# Side-chain substitutions in a minibinder against a Burkholderiaceae universal stress protein

The binder covers an exposed β-strand of a universal stress protein from Burkholderiaceae, together with parts of the neighbouring strands, loops and helices. It is an 80-residue minibinder whose fourth strand pairs with the target strand through backbone hydrogen bonds, while its first helix lies alongside. All structures and effects on binding described here are computed predictions, not measurements.

Target sequence: MEHVAPRGLETRMFERILVALDRGRASRCALHKAVDIARSANAKVTAVFVLDHHLTAVDVLRDISEERIFRLFLHEEAENELRYARKMFSSNGVKGRTSMIDTSGESVADAICRAAITENADLVVIGHREPTAFQKIFGNVTSKVVKKSDAFVLLVSEGEEDHIRAGASR

Starting binder sequence: PPPQTVRARAADGDPDTSLEVTRTGDTLRTRLRDGGFTMYDTLDLSDWTPDEVVEDIRELFENFGLDEAALPDVDAMIRA

In silico complex, binder last:
Amino acid sequence: MEHVAPRGLETRMFERILVALDRGRASRCALHKAVDIARSANAKVTAVFVLDHHLTAVDVLRDISEERIFRLFLHEEAENELRYARKMFSSNGVKGRTSMIDTSGESVADAICRAAITENADLVVIGHREPTAFQKIFGNVTSKVVKKSDAFVLLVSEGEEDHIRAGASR
Amino acid sequence: PPPQTVRARAADGDPDTSLEVTRTGDTLRTRLRDGGFTMYDTLDLSDWTPDEVVEDIRELFENFGLDEAALPDVDAMIRA
């Protein structure tokens, strides 16, 4: 019987970490955790922010001018979080970069998976704020990433403790 | 100094696939378009070796089928 799961992350050599950011405070907790892991592993980090265009009520009332203003707002929010990430990289001596993803037709989970594959990530760190939205995003990202690349997925929550177990062992 | 920009199109002529690389000082920005997917990367060149950056961009060219004629210009931009 040889499939008892390893306990710690040090049994794997992480080289490229992807952390998914959004507007919430759990996102910054995920970023801090990704930076801590990268420092210990001497890994590169990519912080990704996926623009979410699912604002149905705004879509009903939009014209060209309103659409431009809305897109500028979305870009500004993303840039603020990505700038914070770049500052965290610099302040902690971590090799990092940021990526803003704008997509029409892909879900947020699909975009995160595509980014993880493109960056050859071996660890994907995801923060969550809402349990319901979390389970859908986590399930989609985990199944796609694990199927294509032996990457680990780490979940980080605000406040209490991290759920460190990437996937169910066994 | 004014930004330097290099543009690449798909090698097969697909109008929906392109890359734009812009350097301002030590900041390198890329905009990759592939259909409805757009990815905007930002990287501080002072934190990376030029070889690492060039290799990552070569992988983008390969993965998205971009015309490699632009690669020497990107290499020169990164090493400037």
């Amino acid at each position: 019987m040889e499939h008892v799961a390893p306990r710690g992350l040090e049994t794997r050599m992480f080289e490229r970490i992807l952390v998914a950011l959004d507007r919430g405070r759990a996102s910054r907790c995920a970023l801090h955790k990704a930076v801590d892991i990268a420092r210990s592993a001497n890994a590169k980090v990519t912080a990704v922010f996926v623009l979410d265009h699912h604002l149905t009520a705004v879509d009903v009332l939009r014209d060209i001018s309103e659409e431009r203003i809305f897109r500028l707002f979305l870009h500004e929010e993303a840039e603020n979080e990505l700038r914070y990430a770049r500052k965290m990289f610099s302040s902690n001596g971590v090799k990092g970069r940021t990526s803003m993803i704008d997509t029409s037709g892909e879900s947020v989970a699909d975009a995160i998976c595509r980014a993880a594959i493109t960056e050859n990530a071996d660890l994907v760190v995801i923060g969550h704020r809402e349990p319901t939205a979390f389970q859908k995003i986590f399930g989609n990202v985990t199944s796609k990433v694990v199927k294509k690349s032996d990457a680990f997925v780490l979940l980080v929550s605000e406040g209490e403790e991290d759920h460190i177990r990437a996937g169910a062992s066994r | 100094p004014p930004p330097q920009t290099v543009r690449a199109r798909a090698a097969d002529g697909d109008p929906d696939t392109s890359l734009e690389v812009t350097r301002t000082g030590d900041t390198l920005r890329t905009r990759l378009r592939d259909g409805g997917f757009t990815m905007y990367d930002t990287l501080d060149l002072s934190d990376w070796t030029p070889d690492e950056v060039v290799e990552d961009i070569r992988e983008l060219f390969e993965n998205f089928g971009l015309d490699e004629a632009a690669l020497p210009d990107v290499d020169a931009m990164i090493r400037a």

Substitutions always refer to the binder. Each mutant is made from, and compared with, the incumbent, meaning the best design up to that point.

## The paired strand and its flanks

The first mutant is F37->E/M39->K. In the starting binder, F37 rests against target I101 and R114, and M39 against target S99, I101 and T118. When introduced into this binder, the pair is predicted to impair binding, and the starting design remains the incumbent. Binder K39 forms a salt bridge with target E119, but E37, though still touching target I101, sits near the like charge of target E106. Binder D34 also loses its salt bridge to target R114. The new ion pair probably fails to repay the lost packing and added repulsion.

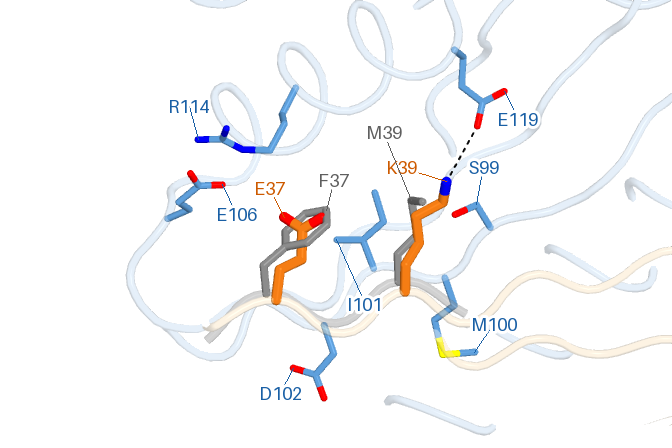
F37->E/M39->K, with old side chains in gray, new ones in orange and target residues, including I101, E106, R114 and E119, in blue. Dashes in these pictures mark polar contacts in a single prediction; only those that persist from model to model count as bonds in the text.

Y40->N/D56->Q alters both strand and helix. Binder Y40 meets target M100 through both backbone and side chain, and binder D56 forms salt bridges with target R16 and R97. Judged against the incumbent, the mutant's predicted hold on the target is far looser, and it is set aside. It cannot be placed reliably on the target, so its contacts are unknown. Loss of the aromatic ring, the negative charge or both may be responsible.

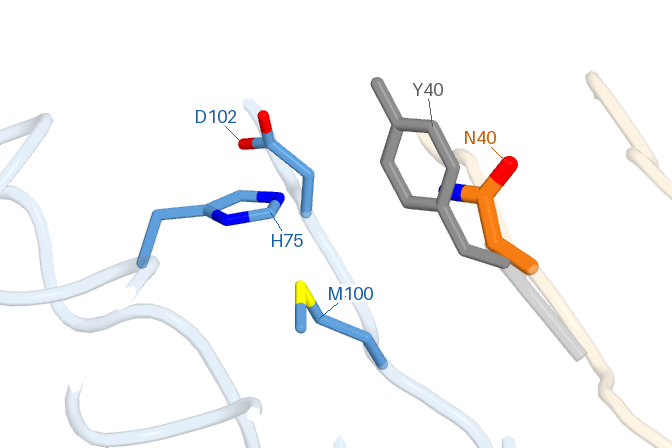
Y40->N with target H75, M100 and D102.

F37->E/Y40->E replaces the rings that lie against target I101 and R114 and against target M100, respectively. The prediction marks this mutant as strongly affinity-lowering, and the incumbent stands. Again, no dependable bound arrangement emerges. Glutamate is costly to remove from water and is plausibly a poor cover for isoleucine and methionine.

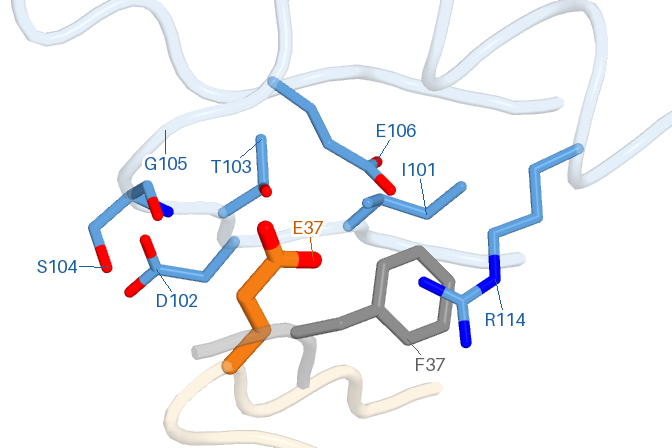
F37->E, with the mutant laid onto the earlier design's pose, beside target I101, E106 and R114.

F37->W changes only the binder ring that contacts target I101 and R114. The mutant's computed affinity rises above that of the starting design, and it becomes the incumbent. W37 keeps both partners. The larger indole probably covers more of the isoleucine and offers a broader face to the arginine, without bringing a charge near target E106.

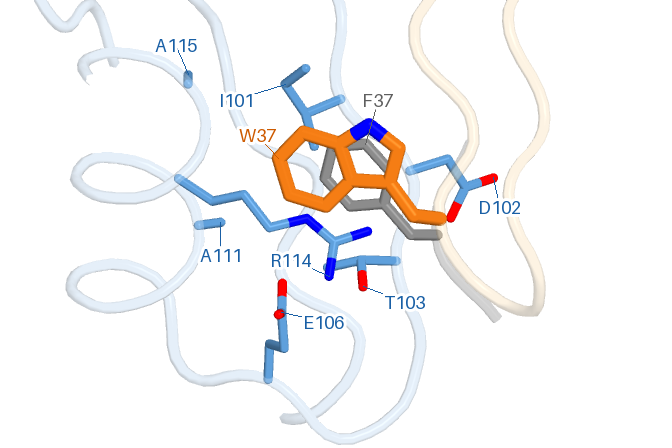
F37->W among target I101, A111, R114 and A115.

## The helix contact at target T118

N63->Q/F64->Y lies in the binder's first helix, where N63 has no persistent target contact and F64 leans on target T118. Applied to this binder, the pair is predicted to be beneficial for binding, and both substitutions are carried forward with W37. Q63 now reaches target T118, while Y64 keeps its packing there and adds a hydrogen bond. Binder M39 also regains contact with target S99. Threonine offers both a methyl and a hydroxyl group, so it probably suits partners that can pack and hydrogen-bond, although this mutant does not separate the two substitutions.

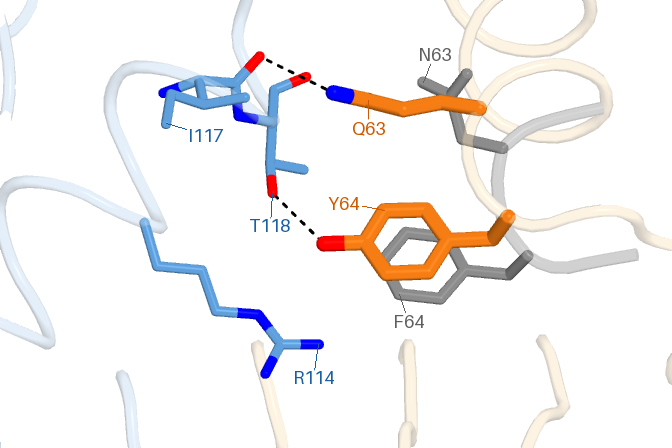
N63->Q/F64->Y with target R114, I117 and T118.

## The strand and its surrounding contacts

D41->S/D47->F replaces two aspartates. In the incumbent, binder D41 hydrogen-bonds to target S99 and pairs with target R97, but also lies near the negative target E119. Binder D47, in the following loop, only grazes target S90 and K95. Given these substitutions, the mutant is expected to surpass the incumbent in binding, and it takes its place. S41 keeps the hydrogen bond to target S99 while giving up both charge interactions, and F47 settles against target S90. Relief of repulsion, added packing or both could account for the gain.

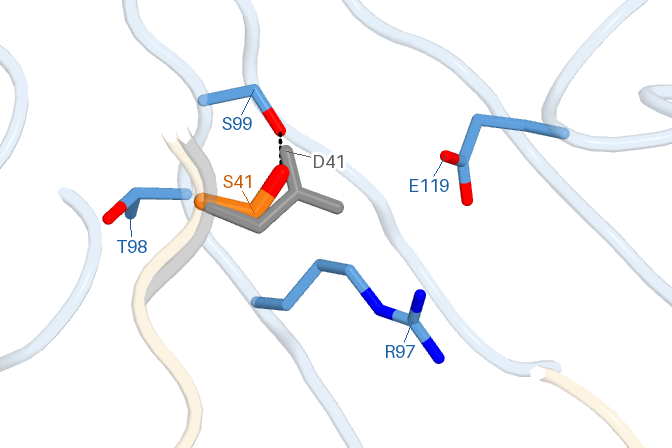
D41->S with target R97, S99 and E119.

D34->N/Q63->N neutralizes the binder aspartate paired with target R114 and shortens the glutamine that touches target T118 and hydrogen-bonds to its backbone. When introduced into this binder, the pair has no appreciable effect on modelled binding and is not retained. N34 hydrogen-bonds to target R114, whereas N63 makes only glancing contact with target T118 and N120. Unless the two changes offset each other, the glutamine's contacts appear to contribute little.

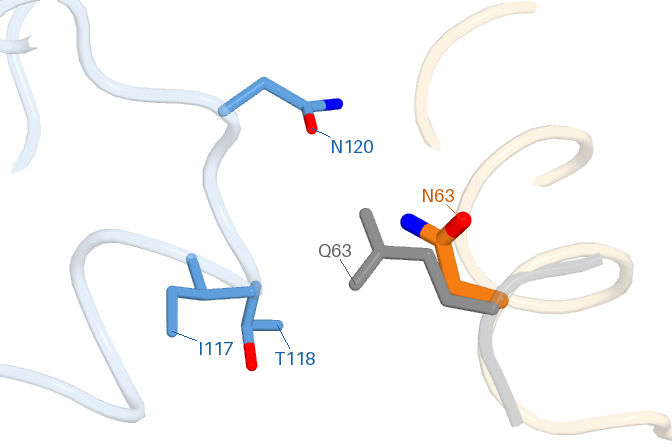
Q63->N with target I117, T118 and N120.

In M39->N/W48->Y, the original methionine lies against target S99, I101 and E119. The original loop tryptophan covers target K44, K95 and G96 and hydrogen-bonds to the G96 backbone. Judged against the incumbent, the mutant's computed hold is much looser, and neither substitution is kept. N39 hydrogen-bonds to target S99 and still touches I101, while Y48 keeps the lysine contacts and the hydrogen bond but no longer packs against target G96. Binder S41 and Q63 lose their hydrogen bonds to the target, and binder E52 loses packing on target K95 while gaining a salt bridge to K44. Reduced nonpolar coverage at either substituted site is a plausible cause.

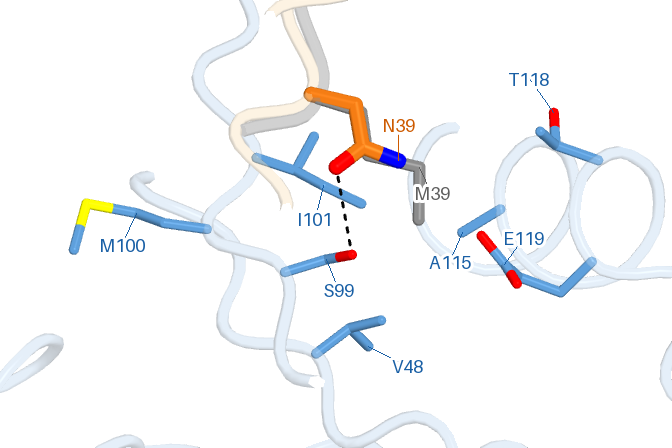
M39->N among target S99, I101, T118 and E119.

W37->E/Y40->E replaces the binder indole, which now spans target I101, R114 and A115, and the tyrosine lying on target M100. This mutant is classed by prediction as strongly affinity-lowering, leaving the incumbent unchanged. The binder shifts on the target. E37 touches target I101 and T103 and pairs with R114, but lies near E106, and E40 retains only the backbone bond to target M100. The binder also loses the D34 salt bridge, the G36 backbone bond to target S104 and the contact of M39 with target E119. The rings probably help seat the strand in a way that a new salt bridge cannot.

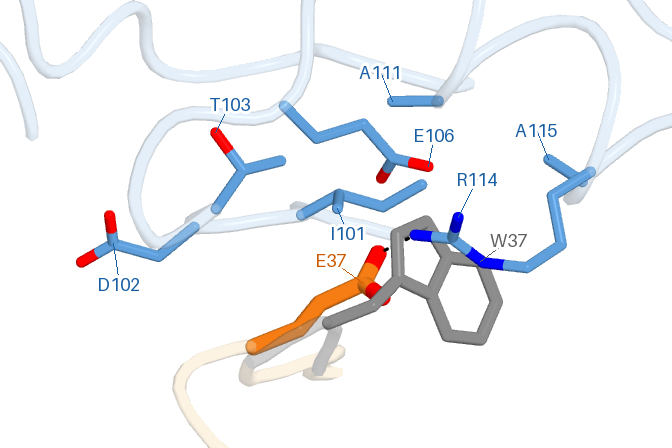
W37->E with target I101, T103, E106 and R114.

## Contacts at target R114 and S90

D34->N alone removes the charge from the residue in the binder's third strand that pairs with target R114. The mutant's predicted affinity stays about level with the incumbent's, and D34 is retained. N34 hydrogen-bonds to the arginine through both side chain and backbone, which apparently compensates for the salt bridge. Since the result is similar with or without Q63->N, the earlier helix gain more likely comes from F64->Y, although that substitution is not tested alone.

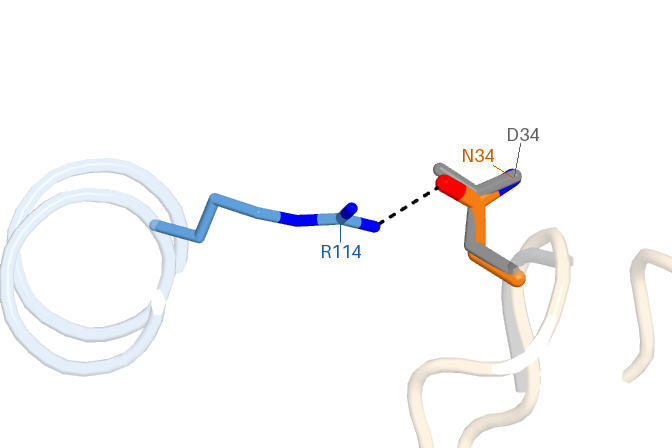
D34->N beside target R114.

F47->L puts an aliphatic side chain in place of the binder ring resting on target S90. Applied to this binder, it is predicted to be neutral for binding, and F47 stays. L47 contacts both F89 and S90 of the target, which suggests that a nonpolar side chain serves here without needing to be aromatic.

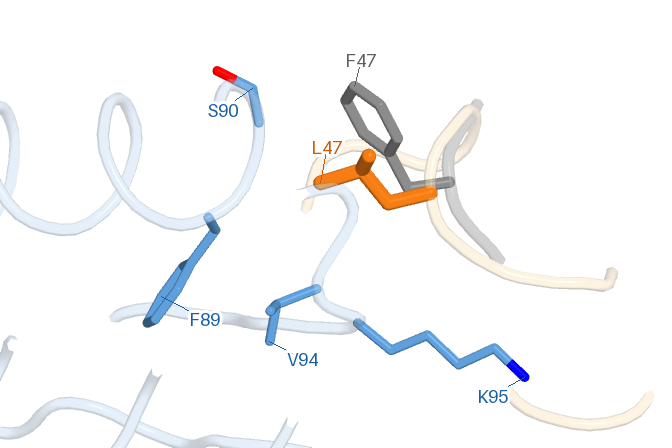
F47->L with target F89, S90, V94 and K95.

D34->P returns to the binder's salt bridge with target R114. Given this substitution, the mutant is expected to fall short of the incumbent in binding, and it is discarded. P34 makes no lasting target contact. Binder Y40 also loses its packing on target M100, and binder Q63 its contacts with target T118. Unlike asparagine, proline offers the arginine no polar side chain, and its constrained backbone may disturb the seating of more distant residues.

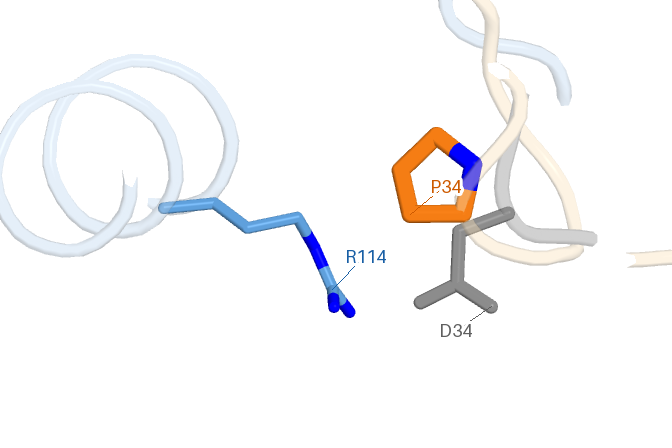
D34->P beside target R114.

## The helix contact at target K44 and K95

E52->L replaces a glutamate in the binder helix that both lies along target K95 and forms a salt bridge with it. When introduced into this binder, it leaves predicted binding essentially unchanged, and E52 is kept. L52 packs against target K44 and K95. Lysine has a long hydrocarbon stem, so nonpolar contact may make up for the missing ion pair.

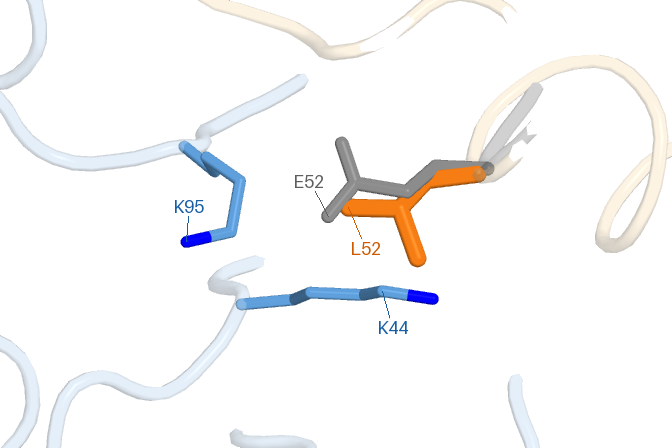
E52->L with target K44 and K95.

E52->I/E59->D changes the same partner of target K95 and shortens binder E59, which only brushes target N120. Judged against the incumbent, the mutant's modelled hold is far looser, and it is not adopted. I52 touches target K44 but no longer K95, and D59 remains marginal at target N120. The leucine result argues against salt-bridge loss as the sole cause. Lost K95 packing, or the lower helix propensity of isoleucine and aspartate, may contribute, but the contacts do not explain so large a drop.

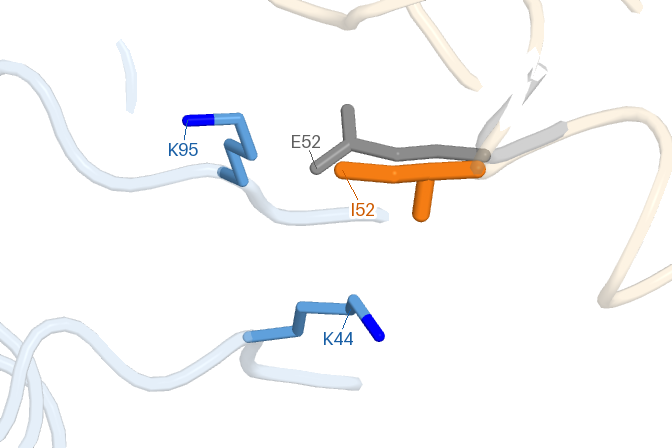
E52->I with target K44 and K95.

Y40->V/E52->Y replaces the binder side chains that lie on target M100 and K95, respectively. The computed verdict on this mutant is strongly affinity-lowering, and the incumbent is retained. V40 keeps the backbone bond to target M100 but loses the packing, Y52 contacts target K44 instead of K95, and binder Q63 loses its hydrogen bond to target T118. Valine may be too short to cover the methionine, but its effect cannot be separated from that of losing the K95 contact.

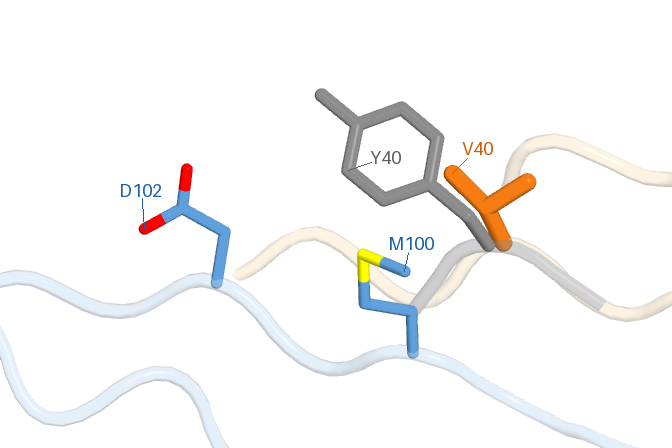
Y40->V with target M100 and D102.

## The interface as a whole

The best design overall carries F37->W/D41->S/D47->F/N63->Q/F64->Y. It is predicted to bind far better than the starting design, and its interface is modelled with confidence.

Final binder sequence: PPPQTVRARAADGDPDTSLEVTRTGDTLRTRLRDGGWTMYSTLDLSFWTPDEVVEDIRELFEQYGLDEAALPDVDAMIRA

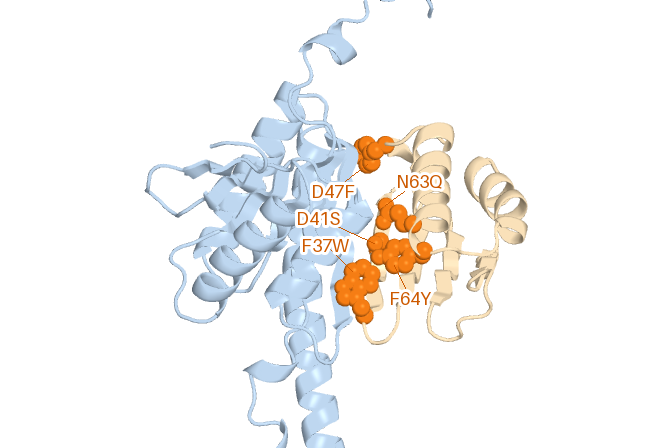
The final complex, with the target in pale blue, the binder in pale orange and side chains that differ from the start as orange spheres.

The predictions favor a binder strand whose backbone pairs with target S104, D102, M100 and T98 through positions 36, 38, 40 and 42, with large nonpolar side chains covering the junction. The clearest preference is for tryptophan at binder position 37, against target I101, R114 and A115. Binder M39, Y40 and W48 appear worth preserving, as does D56 opposite target R16, K44 and R97, although the evidence for each comes from paired substitutions. Also favored, as parts of pairs, are a small neutral hydrogen-bonding residue at binder position 41 and a tyrosine at 64 against target T118.

Other binder positions allow some choice in the predictions: aspartate or asparagine at 34, phenylalanine or leucine at 47, glutamate or leucine at 52, where both reach target K95, and probably glutamine or asparagine at 63. The predictions disfavor proline at 34, along with combinations that put charged or small residues in place of the nonpolar side chains at 37, 39 and 40, bring an acid near target E106, or give up the contact between binder position 52 and target K95.